Antibody Fv variants against ribosomal protein bL21

The target was large ribosomal subunit protein bL21 from Burkholderia mallei: MYAVIKTGGKQYKVAVGEKLKVEQIPADIDAEITLDQVLAVGEGESIQFGTPLVSGASVKATVVSHGRHAKVTIFKMRRRKHYQKHGGHRQNYTELRIDAINA

Starting Fv, numbered sequentially along each chain: VH: QVQLVESGGGVVQPGRSLRLSCAASGFTFSDTYMHWVRQAPGKGLEWVAVIQESIRYTYSVDSVKGRFTISRDNSKNTLFLQMNSLRAEDTAVYYCAKKLSESGNFYVMDVWGQGTTVTVSS VL: QSVLTQPPSVSAAPGQKVTISCSGSSSNIEDYDVSWYQQLPGTAPKLLIYDDDERPSGIPDRFSGSKSGTSTTLGITGLQTGDEADYYCGTWDNRISIVVFGGGTKLTVL

Modelled complex:
Amino acid sequence: MYAVIKTGGKQYKVAVGEKLKVEQIPADIDAEITLDQVLAVGEGESIQFGTPLVSGASVKATVVSHGRHAKVTIFKMRRRKHYQKHGGHRQNYTELRIDAINA
Amino acid sequence: QVQLVESGGGVVQPGRSLRLSCAASGFTFSDTYMHWVRQAPGKGLEWVAVIQESIRYTYSVDSVKGRFTISRDNSKNTLFLQMNSLRAEDTAVYYCAKKLSESGNFYVMDVWGQGTTVTVSS
Amino acid sequence: QSVLTQPPSVSAAPGQKVTISCSGSSSNIEDYDVSWYQQLPGTAPKLLIYDDDERPSGIPDRFSGSKSGTSTTLGITGLQTGDEADYYCGTWDNRISIVVFGGGTKLTVL
């Protein structure tokens, strides 16, 4: 069983027992959170799509850690102003463990 | 045009309650982190609370935990702050603010309301 | 005491450049992207700079941000009398797990 969830304006395909990194959530480590923006729930070839959300569906997760992605050199051009940004850029993340999918 | 309008401020005695509202328009409210930030008279900005687009998760500063509850009604595009057990030090202008969609950082606040004033005095 | 330290005031003449500093630590400015806010007298704050050095739409390029180590700087060139305001830096502090702002800097255009 898997779910497609939306959090922080992004979509993720998740299954119980998986860990995933999402955009930073202001939450304590070990906090239990409920993600209730579920767009789809699937099992095998069977898929239930929401309109836009699957009614009554939720995903429970535990906050495992907060961190930053590894430093990556970014070449950034602003089309109207034409400048370069040198140096690393790192995005902040929250790591979640998926504990349950309730469909 | 993105717009945030706070209401519900007033003068109250210590120990009393107020509920603030923030009416939102001009953006997809249900996809957006929303914040409350306050400013005591003559002082700087103090972050109070944030709510994710999911209504089942909220986060606030320790000084208001247990007393203030941030909530939202996505069907009405409205953010709330329930303030219980008010203290003199809660006297401030309360702003609601929305997260900037272009940033991956939840704490970047691009549009602010004009604020509603809460005065807690005997 | 604010977690982020700003000078209480700065001043400069119209047409000149001013910089406003904001000092923090490894738990905030060094590791987390910084925003700058302008607050004109009697009004709500307005976002000037986000993600250390990005300008939102509608902010002129005479406003700039930079960061080095635990310190960040707002630069304003071509000063105008309408720039007279309070300026706040803001970011996440990971040690205390809150959003923090500097104490604010009052800019006077003389």

All structures and outcomes below were predicted with a structural model, and none was verified by experiment.

Variant 1 combined VH Y33W, VH E53P and VL W92Y, and was disfavored by the calculation. In the parent sequence, VH E53 hydrogen-bonded to the backbone of target G8, VL W92 rested on target P26, and VH Y33 grazed target Q24 to P26. Proline cannot make that side-chain bond, but the variant could not be placed reliably, so the cause stayed uncertain.

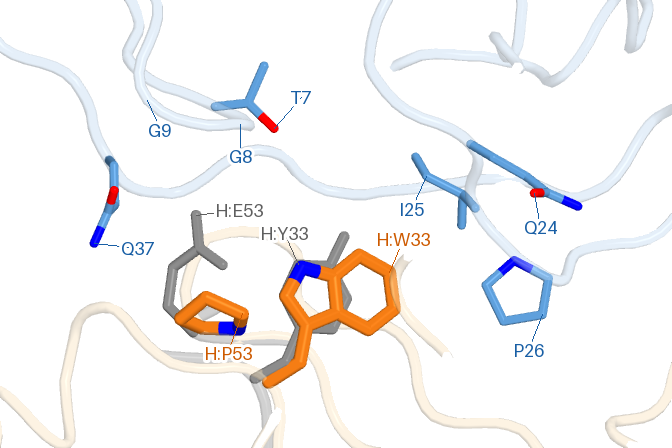
VH Y33W and E53P near target G8 and Q24 to P26, with old side chains gray, new ones orange and target residues blue. The close-ups each come from a single predicted structure, whose polar contacts are dashed; the text follows the consensus of the predictions, so the two can differ.

Variant 2, with VH E53P, R56N and Y57T, scored below the parent sequence. The bond to target G8 disappeared, and the salt bridge from VH R56 to target D36 became a hydrogen bond. VH T57 bonded to the backbone of target T34, whereas tyrosine had covered target A27 and I33. New contacts with target D28 and R78 apparently did not compensate.

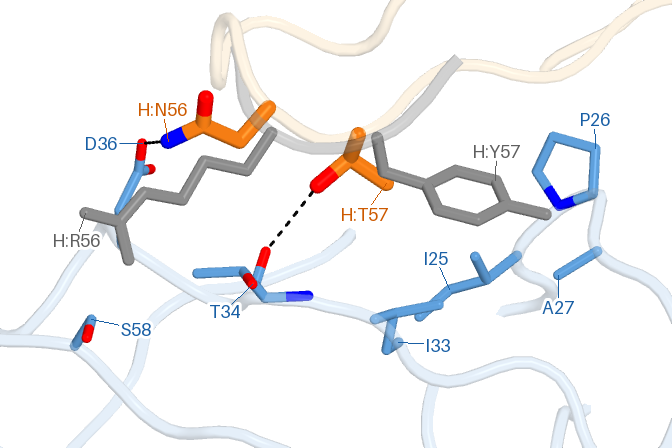
VH Y57T and R56N with target A27, I33, T34 and D36.

Variant 3 carried VH S30Y, VH D31S and VL E54Q, and was a poorer predicted binder. It removed the acids that paired VH D31 with target K6 and VL E54 with target K76, and added bulk near target Q37. Lost charge pairing may have mattered, though no dependable complex emerged.

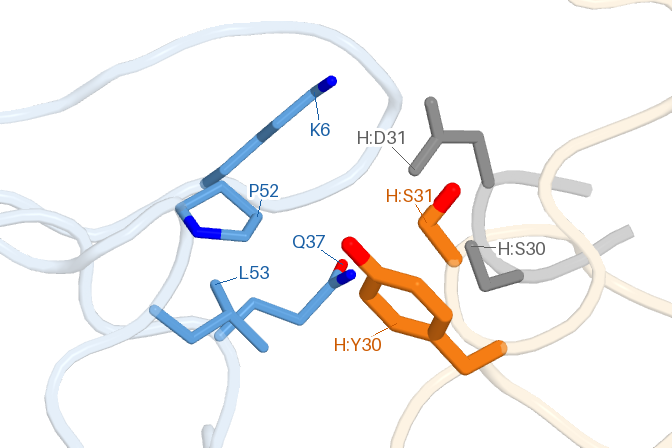
VH S30Y and D31S beside target K6 and Q37.

Variant 4, comprising VH R56L, VH N105H, VL D31K and VL R55E, was predicted to weaken binding. Its placement was uncertain. Leucine could not keep the salt bridge to target D36, and VL K31 put a positive charge at a position that had contacted target R68. These costs may have outweighed removing the repulsion between VL R55 and target R78.

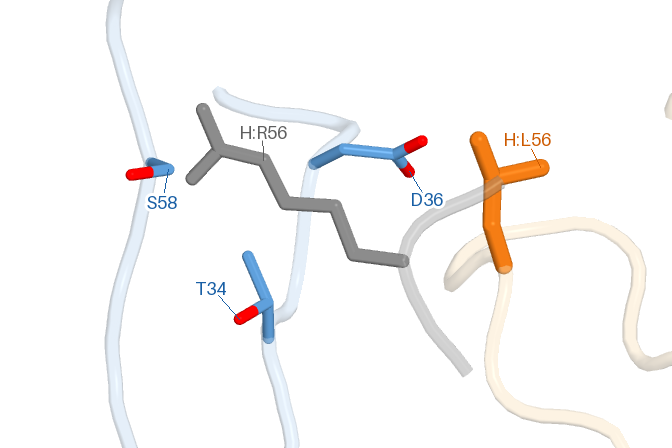
VH R56L next to target T34 and D36.

Variant 5 introduced VH Q52I, S54N and Y57V with VL D33Q, and scored far below the parent sequence. VH Q52 had hydrogen-bonded to target T7, and VH Y57 had lain against target A27 and I33. Isoleucine lacks the polar group and valine covers less surface, but there was no trustworthy structure to confirm either explanation.

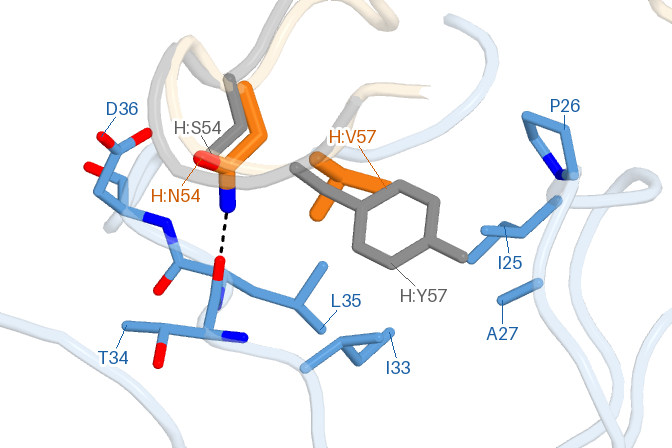
VH Y57V and S54N with target A27, I33, T34 and D36.

Variant 6, with VH K99R, VL Y32Q and VL D33E, was favored by the calculation. VH R99 formed a salt bridge with target E23, where lysine had made no lasting contact. VL Q32 hydrogen-bonded to target N92 in place of ring packing, and the longer VL E33 reached target H89 to bond and pack. These gains together probably offset the loss of VL W92 packing against target P26. This became the parent sequence.

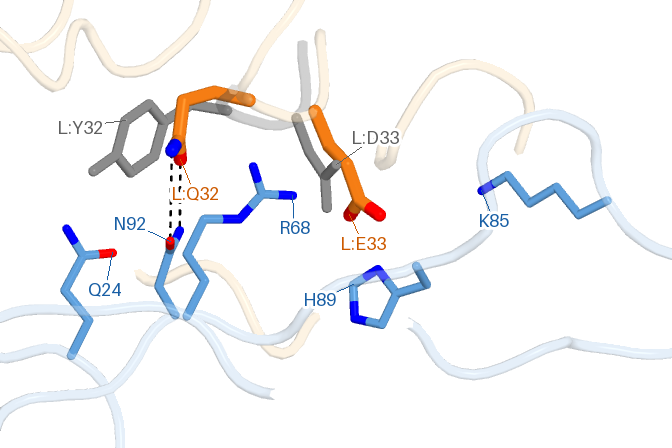
VL Y32Q and D33E near target R68, H89 and N92.

Variant 7 combined VH S54N, VL E33D and VL W92Y, and scored about level with the parent sequence, which was retained. VH S54 had bonded to target T7 and the D36 backbone; in a shifted complex, asparagine bonded to the target T34 backbone instead. VL D33 exchanged target H89 for a salt bridge with target R68, and VL Y92 lay against target Q24 and P26. Gains and losses seemed to cancel.

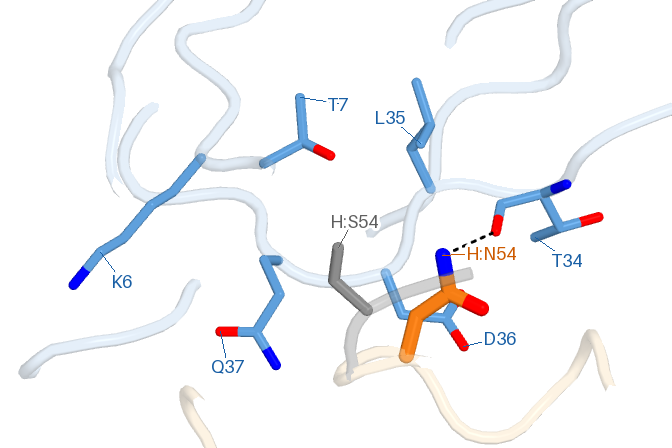
VH S54N among target T7, T34, D36 and Q37.

Variant 8, carrying VH Q52F, VH S54D and VL D31S, was a poorer predicted binder. VH F52 kept the packing against target I25 and P26. VH D54 retained the bond to target T7 but lost the backbone pairing with target D36, and VL S31 gave up a salt bridge to target R68. The Fv also moved and lost its bridge to target K6, so reduced charge pairing was a plausible cause.

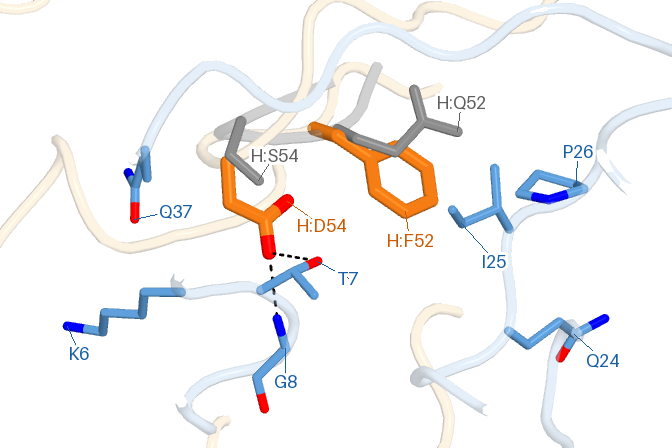
VH S54D and Q52F with target T7, I25, P26 and Q37.

Variant 9 brought together VH E53M, S54Y and G104D with VL Q32N, and was disfavored. Methionine dropped the bond to target G8, while VH Y54 and VL N32 preserved bonds to target D36 and N92, respectively. VH D104 bonded to target Q91 but sat close to target E23, where the like charges probably repelled.

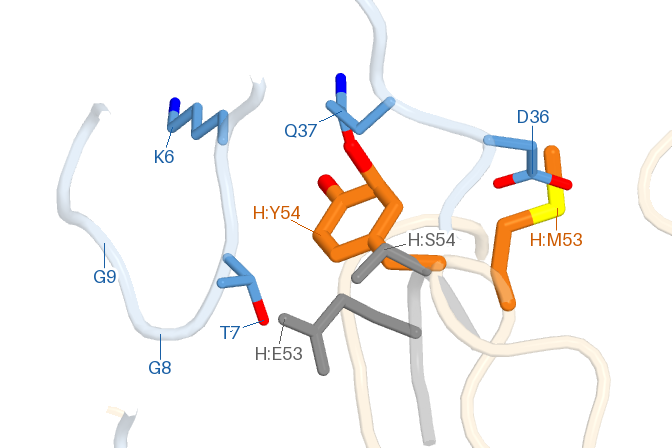
VH S54Y and E53M near target T7, G8, D36 and Q37.

Variant 10, with VH Y33W, VH I55G and VL W92Y, was predicted to weaken binding. VH W33 traded a bond to the target Q24 backbone for packing against target I25 and P26, and VL Y92 met target Q24 and P26. Glycine abandoned the hydrophobic patch of target I25, I33 and L35 that VH I55 had covered, a likely cost, and the Fv shifted.

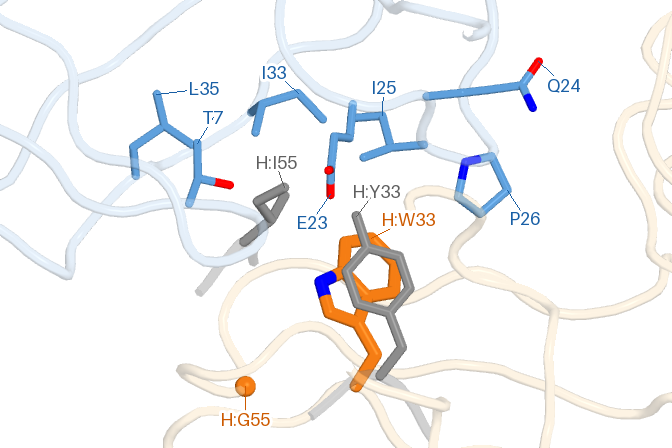
VH Y33W and I55G with target Q24, I25, I33 and L35.

Variant 11 contained VH S54Q, VH R56T and VL Q32N, and was a much poorer predicted binder. VL N32 still bonded to target N92, but the VH edits lost the backbone-to-backbone bonds with target D36 and T34, along with the D36 salt bridge. The Fv moved, and VH Q52 and I55 left target I25, suggesting that CDR-H2 had lost its alignment with the target.

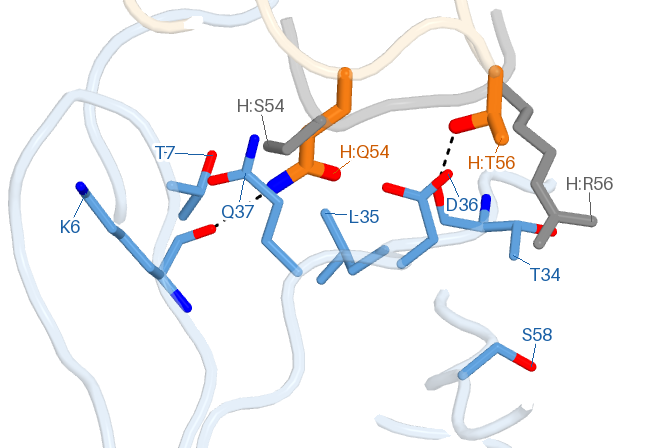
VH S54Q and R56T along target T7 and T34 to Q37.

Variant 12, with VH S54M, VL D51W and VL D53Y, left predicted binding essentially unchanged and was not carried forward. VL W51 gained contacts with target I74 and H89, and VL Y53 with target K85, G87 and G88. In the repositioned complex, VH M54 touched target Q37 but made neither of serine's hydrogen bonds, which may have offset the added VL surface.

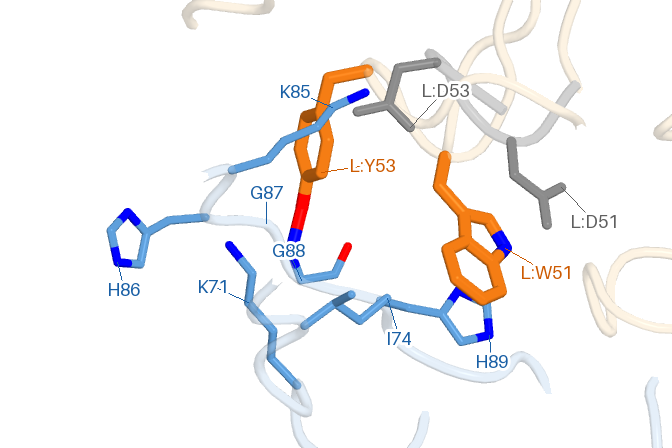
VL D53Y and D51W beside target I74, K85, G88 and H89.

Variant 13 combined VH D31E, Y33R and I55V with VL E30D, and scored above the parent sequence. VH R33 kept the bond to the target Q24 backbone and added a salt bridge to target E23, the likeliest source of the gain, although it was not tested alone. The smaller VH V55 held target I33, VH E31 lost the bridge to target K6, and VL position 30 stayed out of steady contact. All four edits were carried forward.

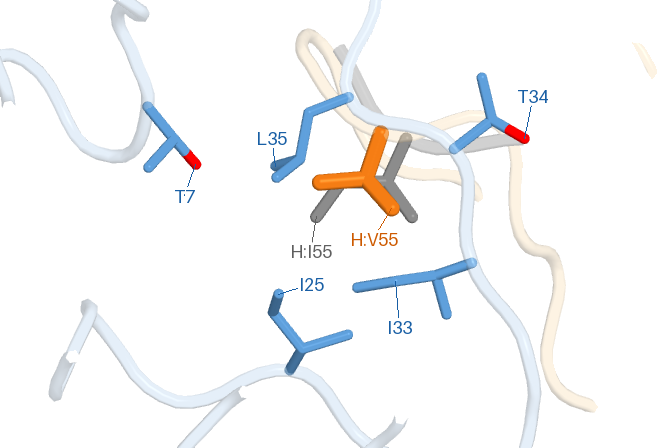
VH I55V facing target I25, I33 and L35.

Variant 14, with VH Q52F, VH Y107L and VL V99W, was slightly favored. VH F52 covered target P26 as well as I25, a nonpolar surface suited to a ring. As the Fv shifted, VH Y57 moved from target A31 and I33 to target I25 and P26. VH L107 and VL W99 made no persistent target contact but could have acted indirectly. Since VH Q52F had also appeared in the disfavored variant 8, its own contribution remained unclear. This became the parent sequence.

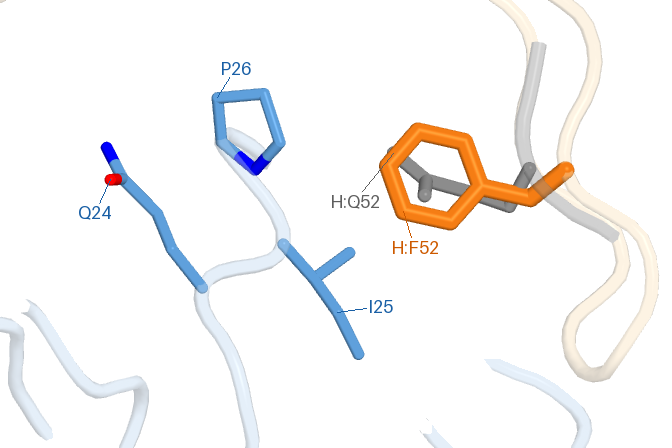
VH Q52F beside target Q24, I25 and P26.

Variant 15 carried VL D30S, E33H and W92T, and scored below the parent sequence. VL H33 bonded and packed with target H89, but VL T92 lost tryptophan's contact with target P26, as did VH F52. VL I98 reached that proline instead, perhaps a poor substitute for the aromatic rings.

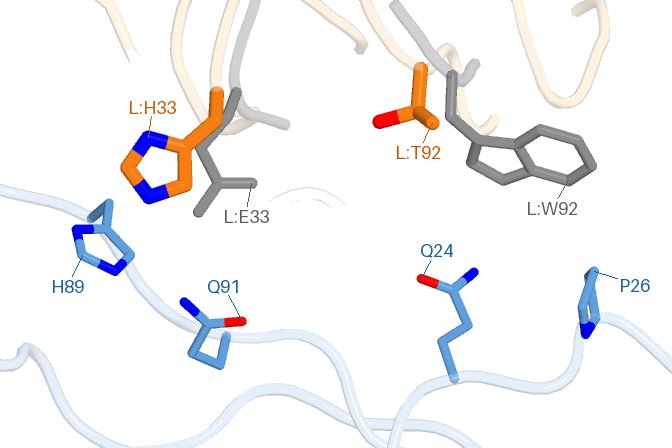
VL E33H and W92T with target P26, H89 and Q91.

Variant 16, comprising VH S54D, VH V55A, VL Q32Y and VL N94S, was strongly disfavored. It replaced the serine bonded to target T7, shrank the side chain covering target I25, I33 and L35, and changed both VL amides bonded to target Q24. Any of these could have contributed, and the model gave no reliable arrangement.

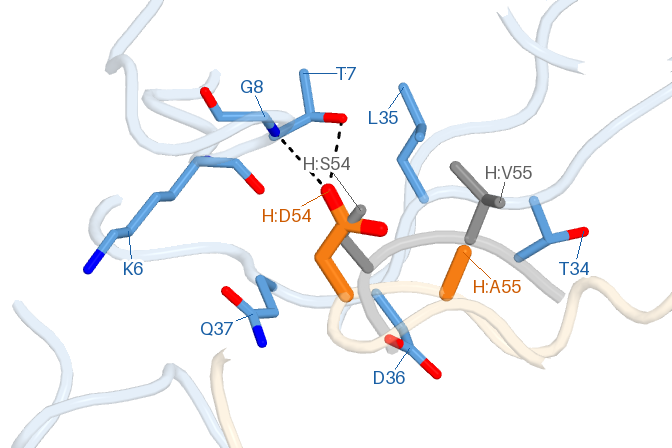
VH S54D and V55A near target T7, L35, D36 and Q37.

Variant 17, with VH V55T, VH F106V, VL D30W and VL Q32F, was predicted to weaken binding greatly. VH F106 had spanned target E23, Q24 and P26, a surface that valine would struggle to cover. Threonine added polarity at the hydrophobic patch, and VL F32 could not keep the side-chain bond to target Q24. With the complex poorly defined, these explanations remained tentative.

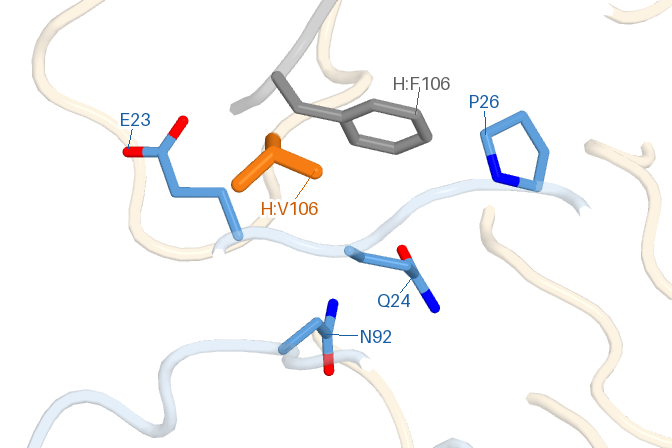
VH F106V with target E23, Q24 and P26.

The best design was variant 14, a far better predicted binder than the starting Fv, with an interface modelled at moderate confidence. It carried VH D31E, Y33R, Q52F, I55V, K99R and Y107L, and VL E30D, Y32Q, D33E and V99W.

Its sequence was: VH: QVQLVESGGGVVQPGRSLRLSCAASGFTFSETRMHWVRQAPGKGLEWVAVIFESVRYTYSVDSVKGRFTISRDNSKNTLFLQMNSLRAEDTAVYYCAKRLSESGNFLVMDVWGQGTTVTVSS VL: QSVLTQPPSVSAAPGQKVTISCSGSSSNIDDQEVSWYQQLPGTAPKLLIYDDDERPSGIPDRFSGSKSGTSTTLGITGLQTGDEADYYCGTWDNRISIWVFGGGTKLTVL

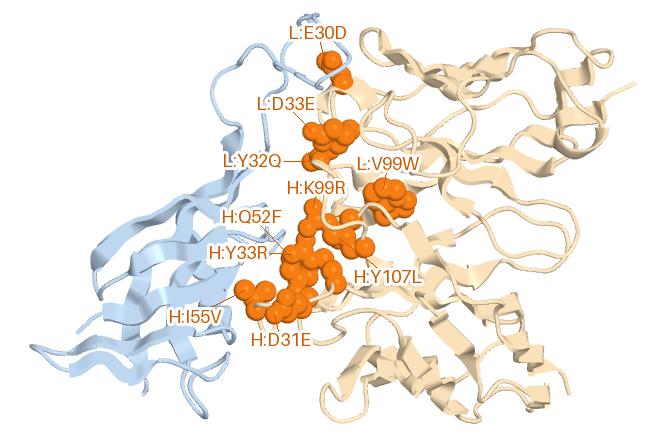
The whole final complex, with the target pale blue, the binder pale orange and side chains that differ from the start as orange spheres.

Overall, the predictions favored a CDR-H2 lying along target I33 to Q37, with a small serine at VH 54 bonding to target T7, a branched hydrophobic residue at VH 55, and arginine at VH 56 pairing with target D36. They also favored aromatic rings around target P26, at VH 52, 57 and 106 and VL 92. Complementary polar groups completed the modelled interface: arginines at VH 33 and 99 for target E23, amides at VL 32 and 94 for target Q24, and acids at VH 31 and VL 31, 53 and 54 for target K6, R68, K85, K76 and R78.

Variants were disfavored when they put glycine, alanine or threonine at VH 55, replaced VH E53 or R56, removed rings near target P26, or placed an acid beside target E23. No variant that replaced VH S54 improved on its parent sequence. Because edits always came in groups, these preferences were inferred from combinations.